Designing a minibinder against a putative Streptococcus site-specific recombinase

The target is a putative site-specific recombinase from Streptococcus.

Target sequence: MDKLELKRQTSNIFTGRLFCGDCGSAFESKVWHSTSKYKRTIYQCNAKYKGEHKCQTPHVTEEEIKGWFLSAMNQLLSNREEIIANTELLIDMAKDTSSLEAKMDDLEHQLESIRQDIGELVDRNARKAQNQELYQKQYATLVIAYQEKQKELHETTSVLEEQKSKRISLDGFIQQLKQQDDFITDFNQELWQTSVERLEIKEGKEISLTFKNGVRIDF

Starting binder: SKEPTPAQQIRMRLRDSSFKARNDLLMELGEKQGLKPPIVQKMMRTHYKKLMKIHDEQMQAVDEDVAAQ

Every structure and binding verdict here comes from a computed prediction, not a measurement.

1. The binder swaps S18->R, L26->Y and L51->S are predicted to weaken binding greatly against the start. Originally, S18 hydrogen-bonds to target N86, L26 rests on target L89, L90 and M93, and L51 meets target A85 and N86. The variant has no reliable placement, so crowding by the larger side chains is only a guess.

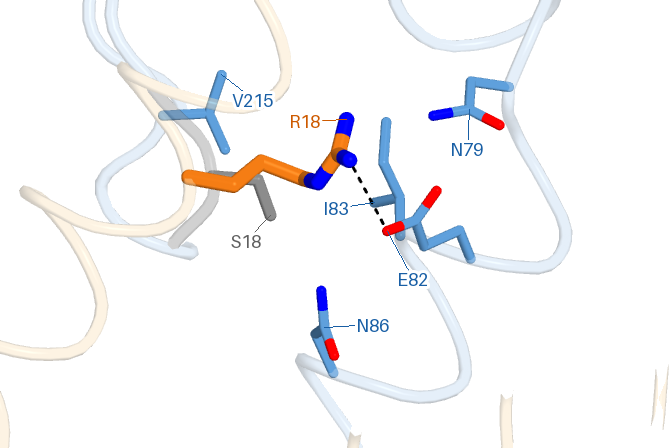
S18->R near target E82, N86 and V215, with the old side chain gray, the new one orange and target residues blue. In every panel, a dashed line is a polar contact in that particular model; only those that persist from model to model count as bonds in the text.

2. With A7->K, L25->Y and D63->Y, predicted affinity rises sharply, making this the best design so far. L25 touched only target L90, while tyrosine also reaches M93, A94 and K166, and the binder shifts. Neither other position makes steady contact, so the ring's wider coverage of this largely nonpolar patch is the likeliest cause.

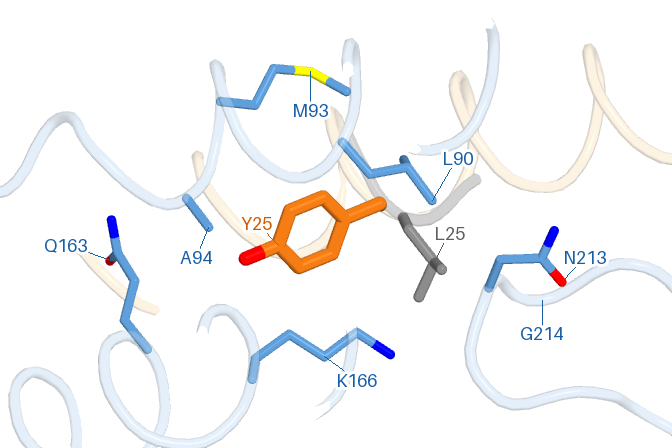
L25->Y among target L90, M93, A94 and K166.

3. R15->Q, R22->Q and L35->F leave predicted affinity far lower than in design 2. The swaps remove R15's salt bridge to target E82, replace an arginine that hydrogen-bonds to target N86, and enlarge a loop residue beside target S99. Without a dependable model of the complex, the cause stays unclear.

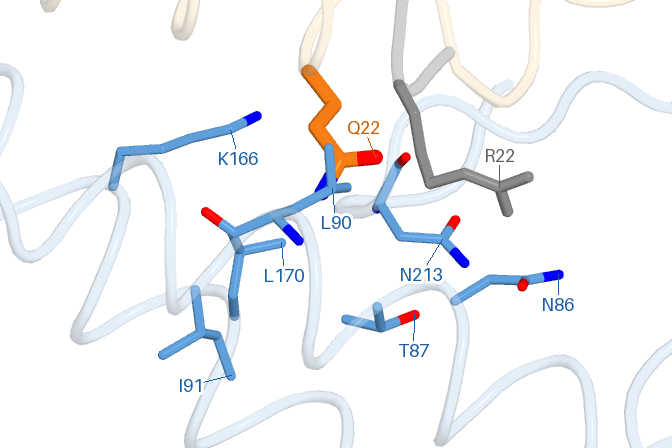
R22->Q laid onto the earlier design's pose, near target N86, T87 and L90.

4. Combining R15->N, S18->Y and L35->M is expected to reduce affinity. Tyrosine hydrogen-bonds to the backbone of target N86 and adds contact with target L90 and V215, but binder R22 loses its hold on N86. N15 cannot keep the salt bridge to target E82, and M35 leaves target S99. These losses may outweigh the new packing.

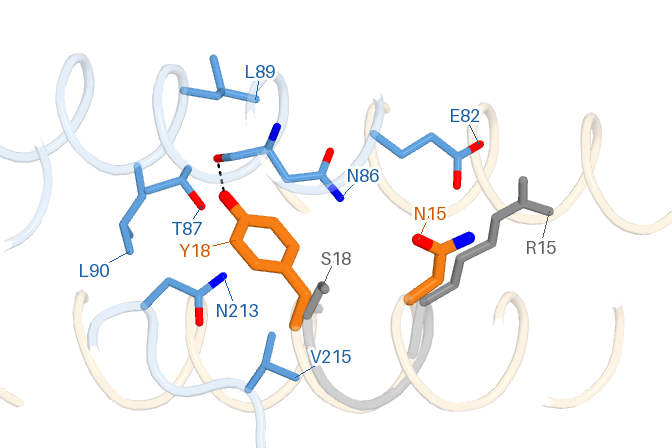
S18->Y and R15->N with target E82, N86, L90 and V215.

5. The design with R11->Y, A21->E and Q33->N is far inferior by the score. Beforehand, R11 lies against target N79, A21 against target G214, and Q33 hydrogen-bonds to target Q163. No convincing complex emerges. Glutamate may be too big and charged for the alanine's site, though it is not tested alone.

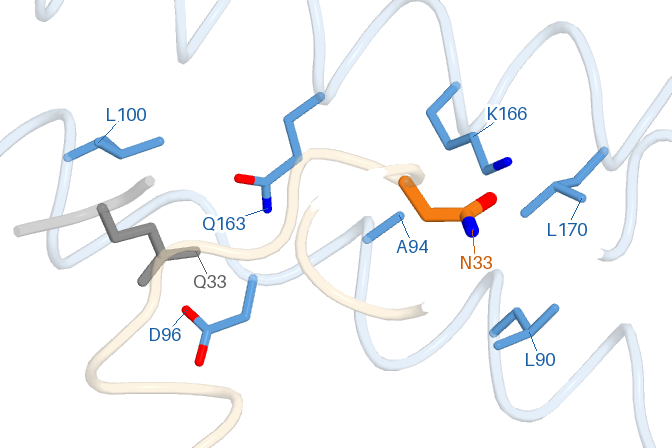
Q33->N overlaid on the earlier design's pose, near target L100 and Q163.

6. Predicted affinity falls with I10->S and Y25->F. Serine trades isoleucine's packing against target Q75 for a hydrogen bond. Phenylalanine keeps the tyrosine's partners and adds target L170, while binder I54 loses target L89. Either the smaller side chain at 10 or the missing hydroxyl at 25 could be responsible.

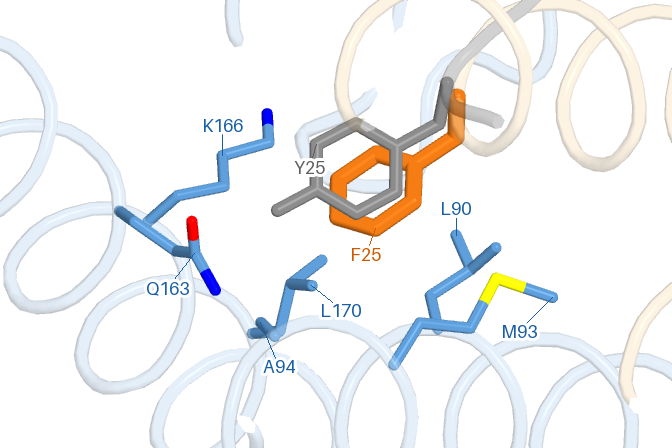
Y25->F beside target L90, M93, A94, K166 and L170.

7. I10->Q, L14->S and G34->Y are expected to reduce affinity severely. In the binder's first helix, I10 and L14 both cover target Q75, and L14 also meets target N79. G34, in the loop, only grazes target K103. The variant cannot be placed with confidence, plausibly because two hydrophobic contact residues turn polar.

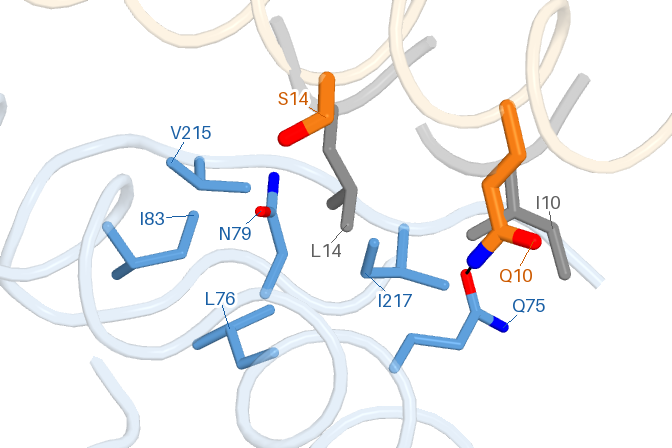
L14->S and I10->Q near target Q75, N79 and I217.

8. Pairing A21->E with R22->M makes predicted affinity fall steeply. Methionine cannot reproduce arginine's hydrogen bond to target N86, and glutamate again replaces the small side chain facing target G214. No trustworthy pose results, as in design 5, which adds suspicion to the swap they share.

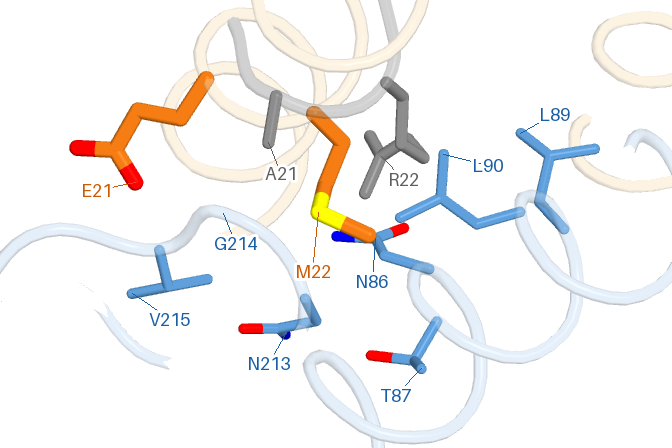
R22->M and A21->E with target N86, L90 and G214.

9. D16->E, R22->G and D65->E are predicted to strengthen binding greatly over design 2, and all three carry forward. Positions 16 and 65 have no stable target contact. R22 spanned target N86, L89, L90 and M93, whereas glycine merely brushes L90. Meanwhile binder S18 gains a hydrogen bond to target N86, and binder L29 and Q33 gain packing against target A94 and Q163, respectively. Removing the side chain may let the helix settle in a way that glutamine and methionine do not.

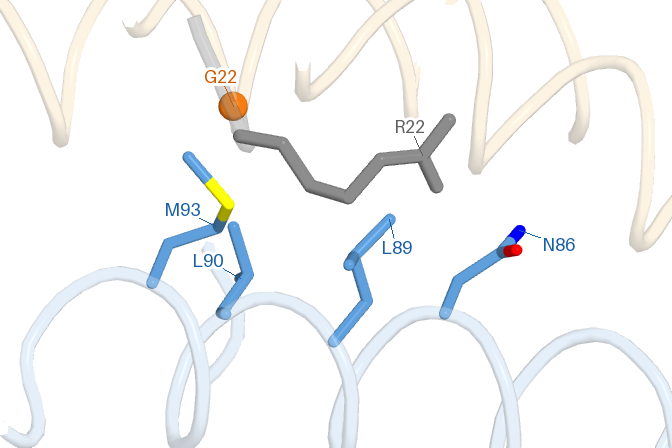
R22->G facing target N86, L89, L90 and M93.

10. Against design 9, predicted affinity is much lower with R11->L, L26->Y and L51->Y. Leucine gives up R11's hydrogen bond to target N79. Y26 stays on target M93, and position 51 moves from target N86 to L89 and M93. The three contacts just gained disappear, suggesting that two rings around M93 disturb the fit.

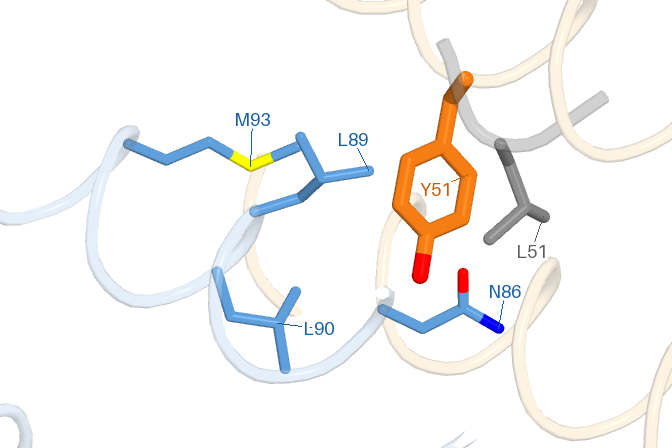
L51->Y near target N86, L89, L90 and M93.

11. A21->L together with H55->A is predicted to weaken binding drastically. Alanine at 55 removes the second helix's histidine hydrogen bond to target E82, and leucine adds bulk opposite target G214. The pose is uncertain, but since both leucine and glutamate accompany large losses, size may matter more than charge at 21.

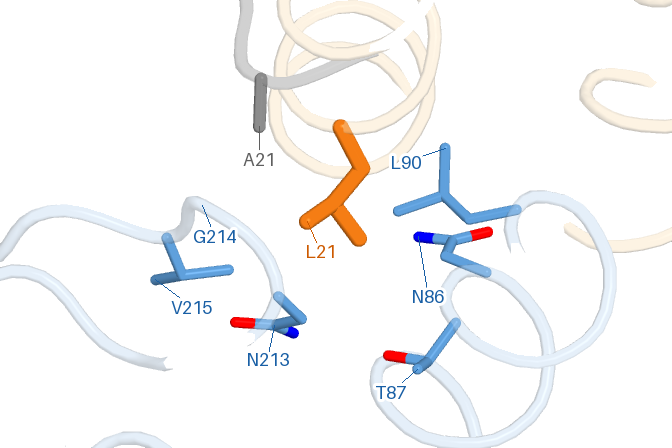
A21->L beside target N213, G214 and V215.

12. Swapping S17->N, Y25->R and Q58->T gives a design far inferior by the score. N17 keeps the hydrogen bond to target R216's backbone, and T58 bonds to target E82 as binder H55 loses that bond. R25 forms a salt bridge with target E197, but abandons target A94 and sits near the positive target K166. Repulsion and lost ring packing probably outweigh the new bridge.

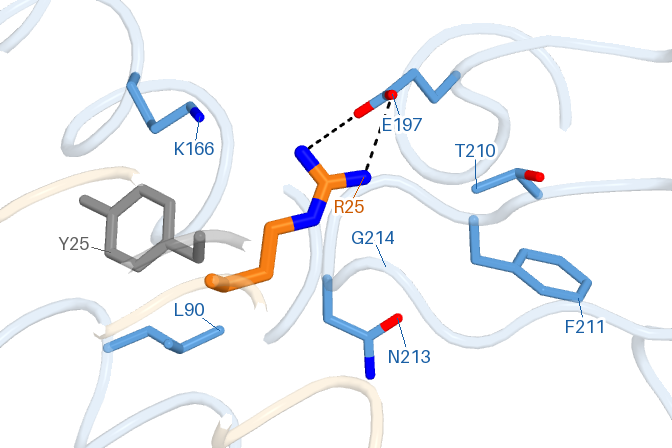
Y25->R with target L90, K166 and E197.

13. Predicted affinity is essentially unchanged by R11->H, L26->Q and L51->S, so design 9 remains the best design so far. Histidine exchanges the hydrogen bond to target N79 for bonds to target S78. Q26 still meets target M93, while S51 leaves target N86 and hardly reaches L89. Neither leucine appears essential here.

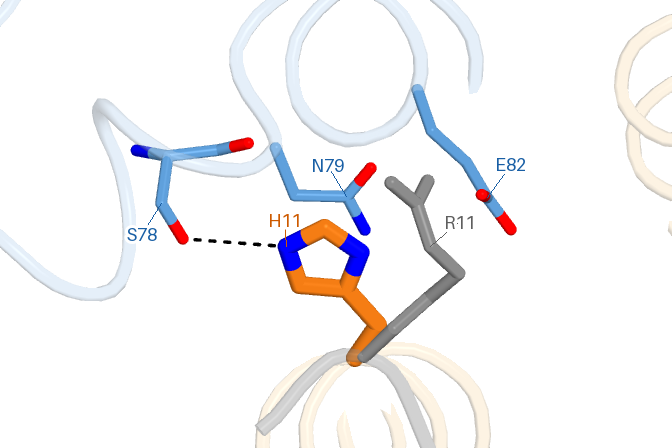
R11->H next to target S78, N79 and E82.

14. R15->I and I39->G are expected to enhance affinity, and this becomes the best design so far. Neither old residue had a steady partner, and the new ones only skim target E82 and S99, respectively, which explains little. The benefit may be indirect, since binder L14 gains contact with target Q75 and I217, and binder Y25 regains target M93.

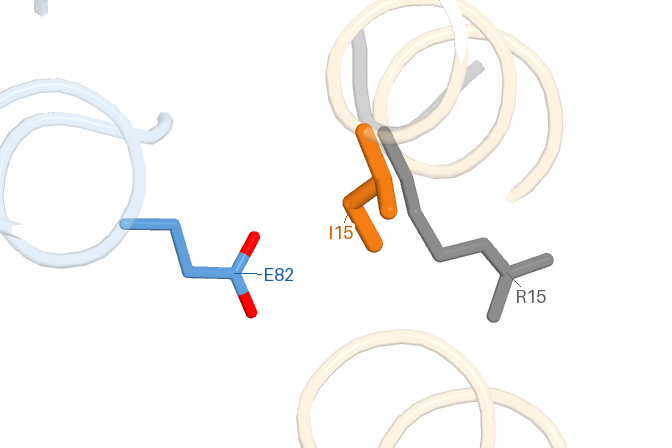
R15->I beside target E82.

15. With L14->I, Y25->P and L51->G, predicted affinity falls far below that of design 14. L14 had covered target Q75, N79 and I217, Y25 the patch around target L90, and L51 target M93. No credible pose is found. Proline removes the aromatic ring and probably distorts the first helix, though the other swaps may contribute.

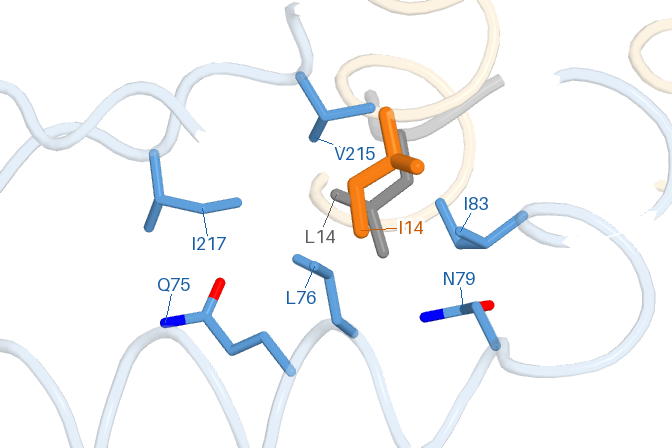
L14->I among target Q75, N79 and I217.

16. E16->R, G39->R and I54->T come out about level by the score and are not kept. Position 16 still lacks a steady partner, and R39 now leans on target S99. Threonine retains only target L89 from isoleucine's A85, N86 and L89 contacts. A restored hydrogen bond between binder S18 and target N86 may compensate.

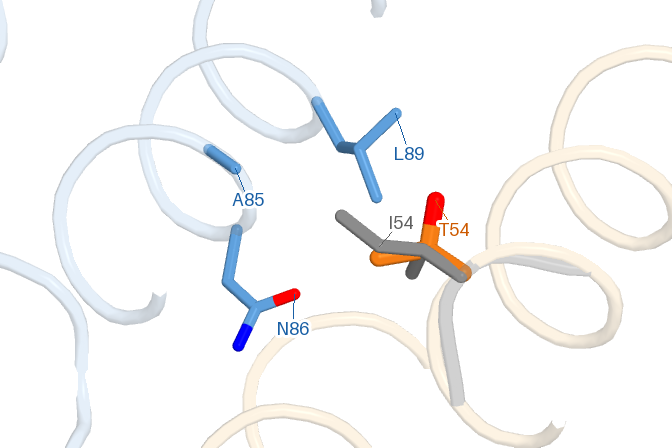
I54->T opposite target A85, N86 and L89.

17. After L26->A, K50->D and I54->T, predicted affinity holds roughly steady, leaving design 14 in place. A26 and D50 nearly lose touch with target M93 and L89, respectively, and T54 again keeps only L89. Binder L51 picks up target L89 and binder S18 bonds to target N86, perhaps offsetting the trimmed side chains.

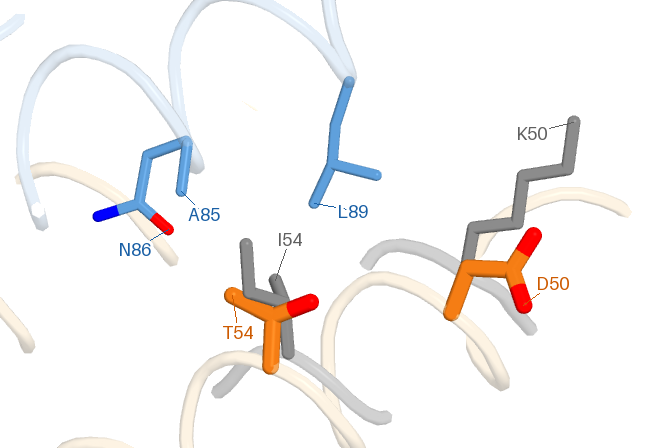
I54->T and K50->D with target A85, N86 and L89.

18. Q33->N, K50->M and L51->F make little difference to predicted affinity and are left behind. The shorter N33 keeps target L100 but loses the hydrogen bond to target Q163. M50 stays against target L89, and F51 extends from target M93 to L89 and L90. Added nonpolar contact may balance the lost bond.

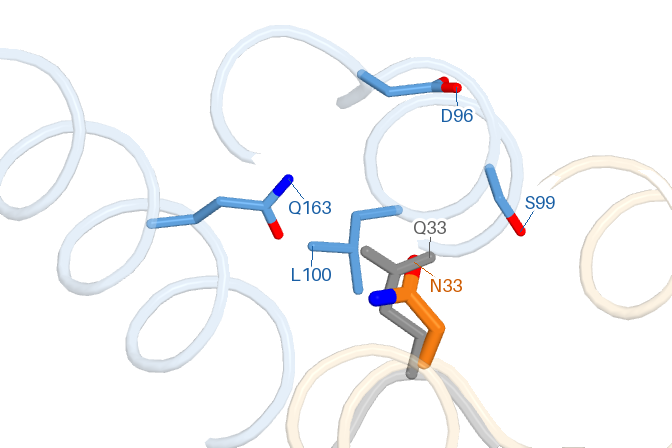
Q33->N near target D96, S99, L100 and Q163.

Design 14 is the best overall, with predicted affinity far higher than the start. It carries A7->K, R15->I, D16->E, R22->G, L25->Y, I39->G, D63->Y and D65->E.

Final binder: SKEPTPKQQIRMRLIESSFKAGNDYLMELGEKQGLKPPGVQKMMRTHYKKLMKIHDEQMQAVYEEVAAQ

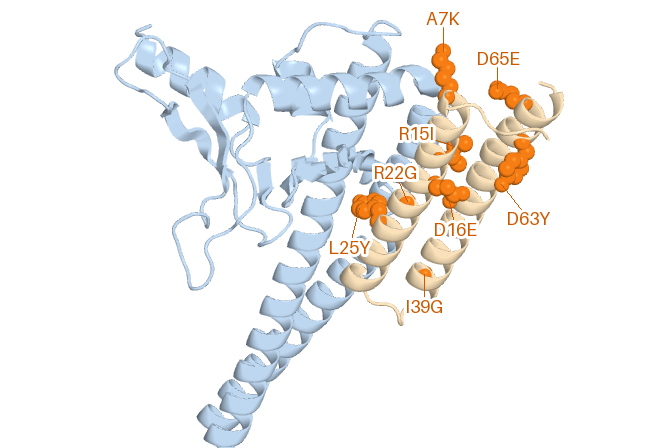
The whole final complex, with the target pale blue, the binder pale orange and side chains that differ from the start as orange spheres.

The predictions favor an interface carried mainly by the binder's first helix, although grouped swaps make each preference an inference. They favor tyrosine at 25 against target L90, M93, A94 and K166, and hydrophobic I10 and L14 near target Q75. Small residues suit the stretch between: serine at 18 by target N86, alanine at 21 by target G214, and glycine at 22. Binder S17 adds a hydrogen bond to target R216's backbone, L29 rests on target M93, and K32 pairs with target E162.

The second helix offers polar contacts from H47 to target D96 and from Q58 to target E82 and N86. Binder positions 26, 33, 50, 51 and 54 tolerate some variation. The predictions argue against bulk at 18 or 21, tyrosine at 26, polar replacements at 10 and 14, and arginine or proline at 25.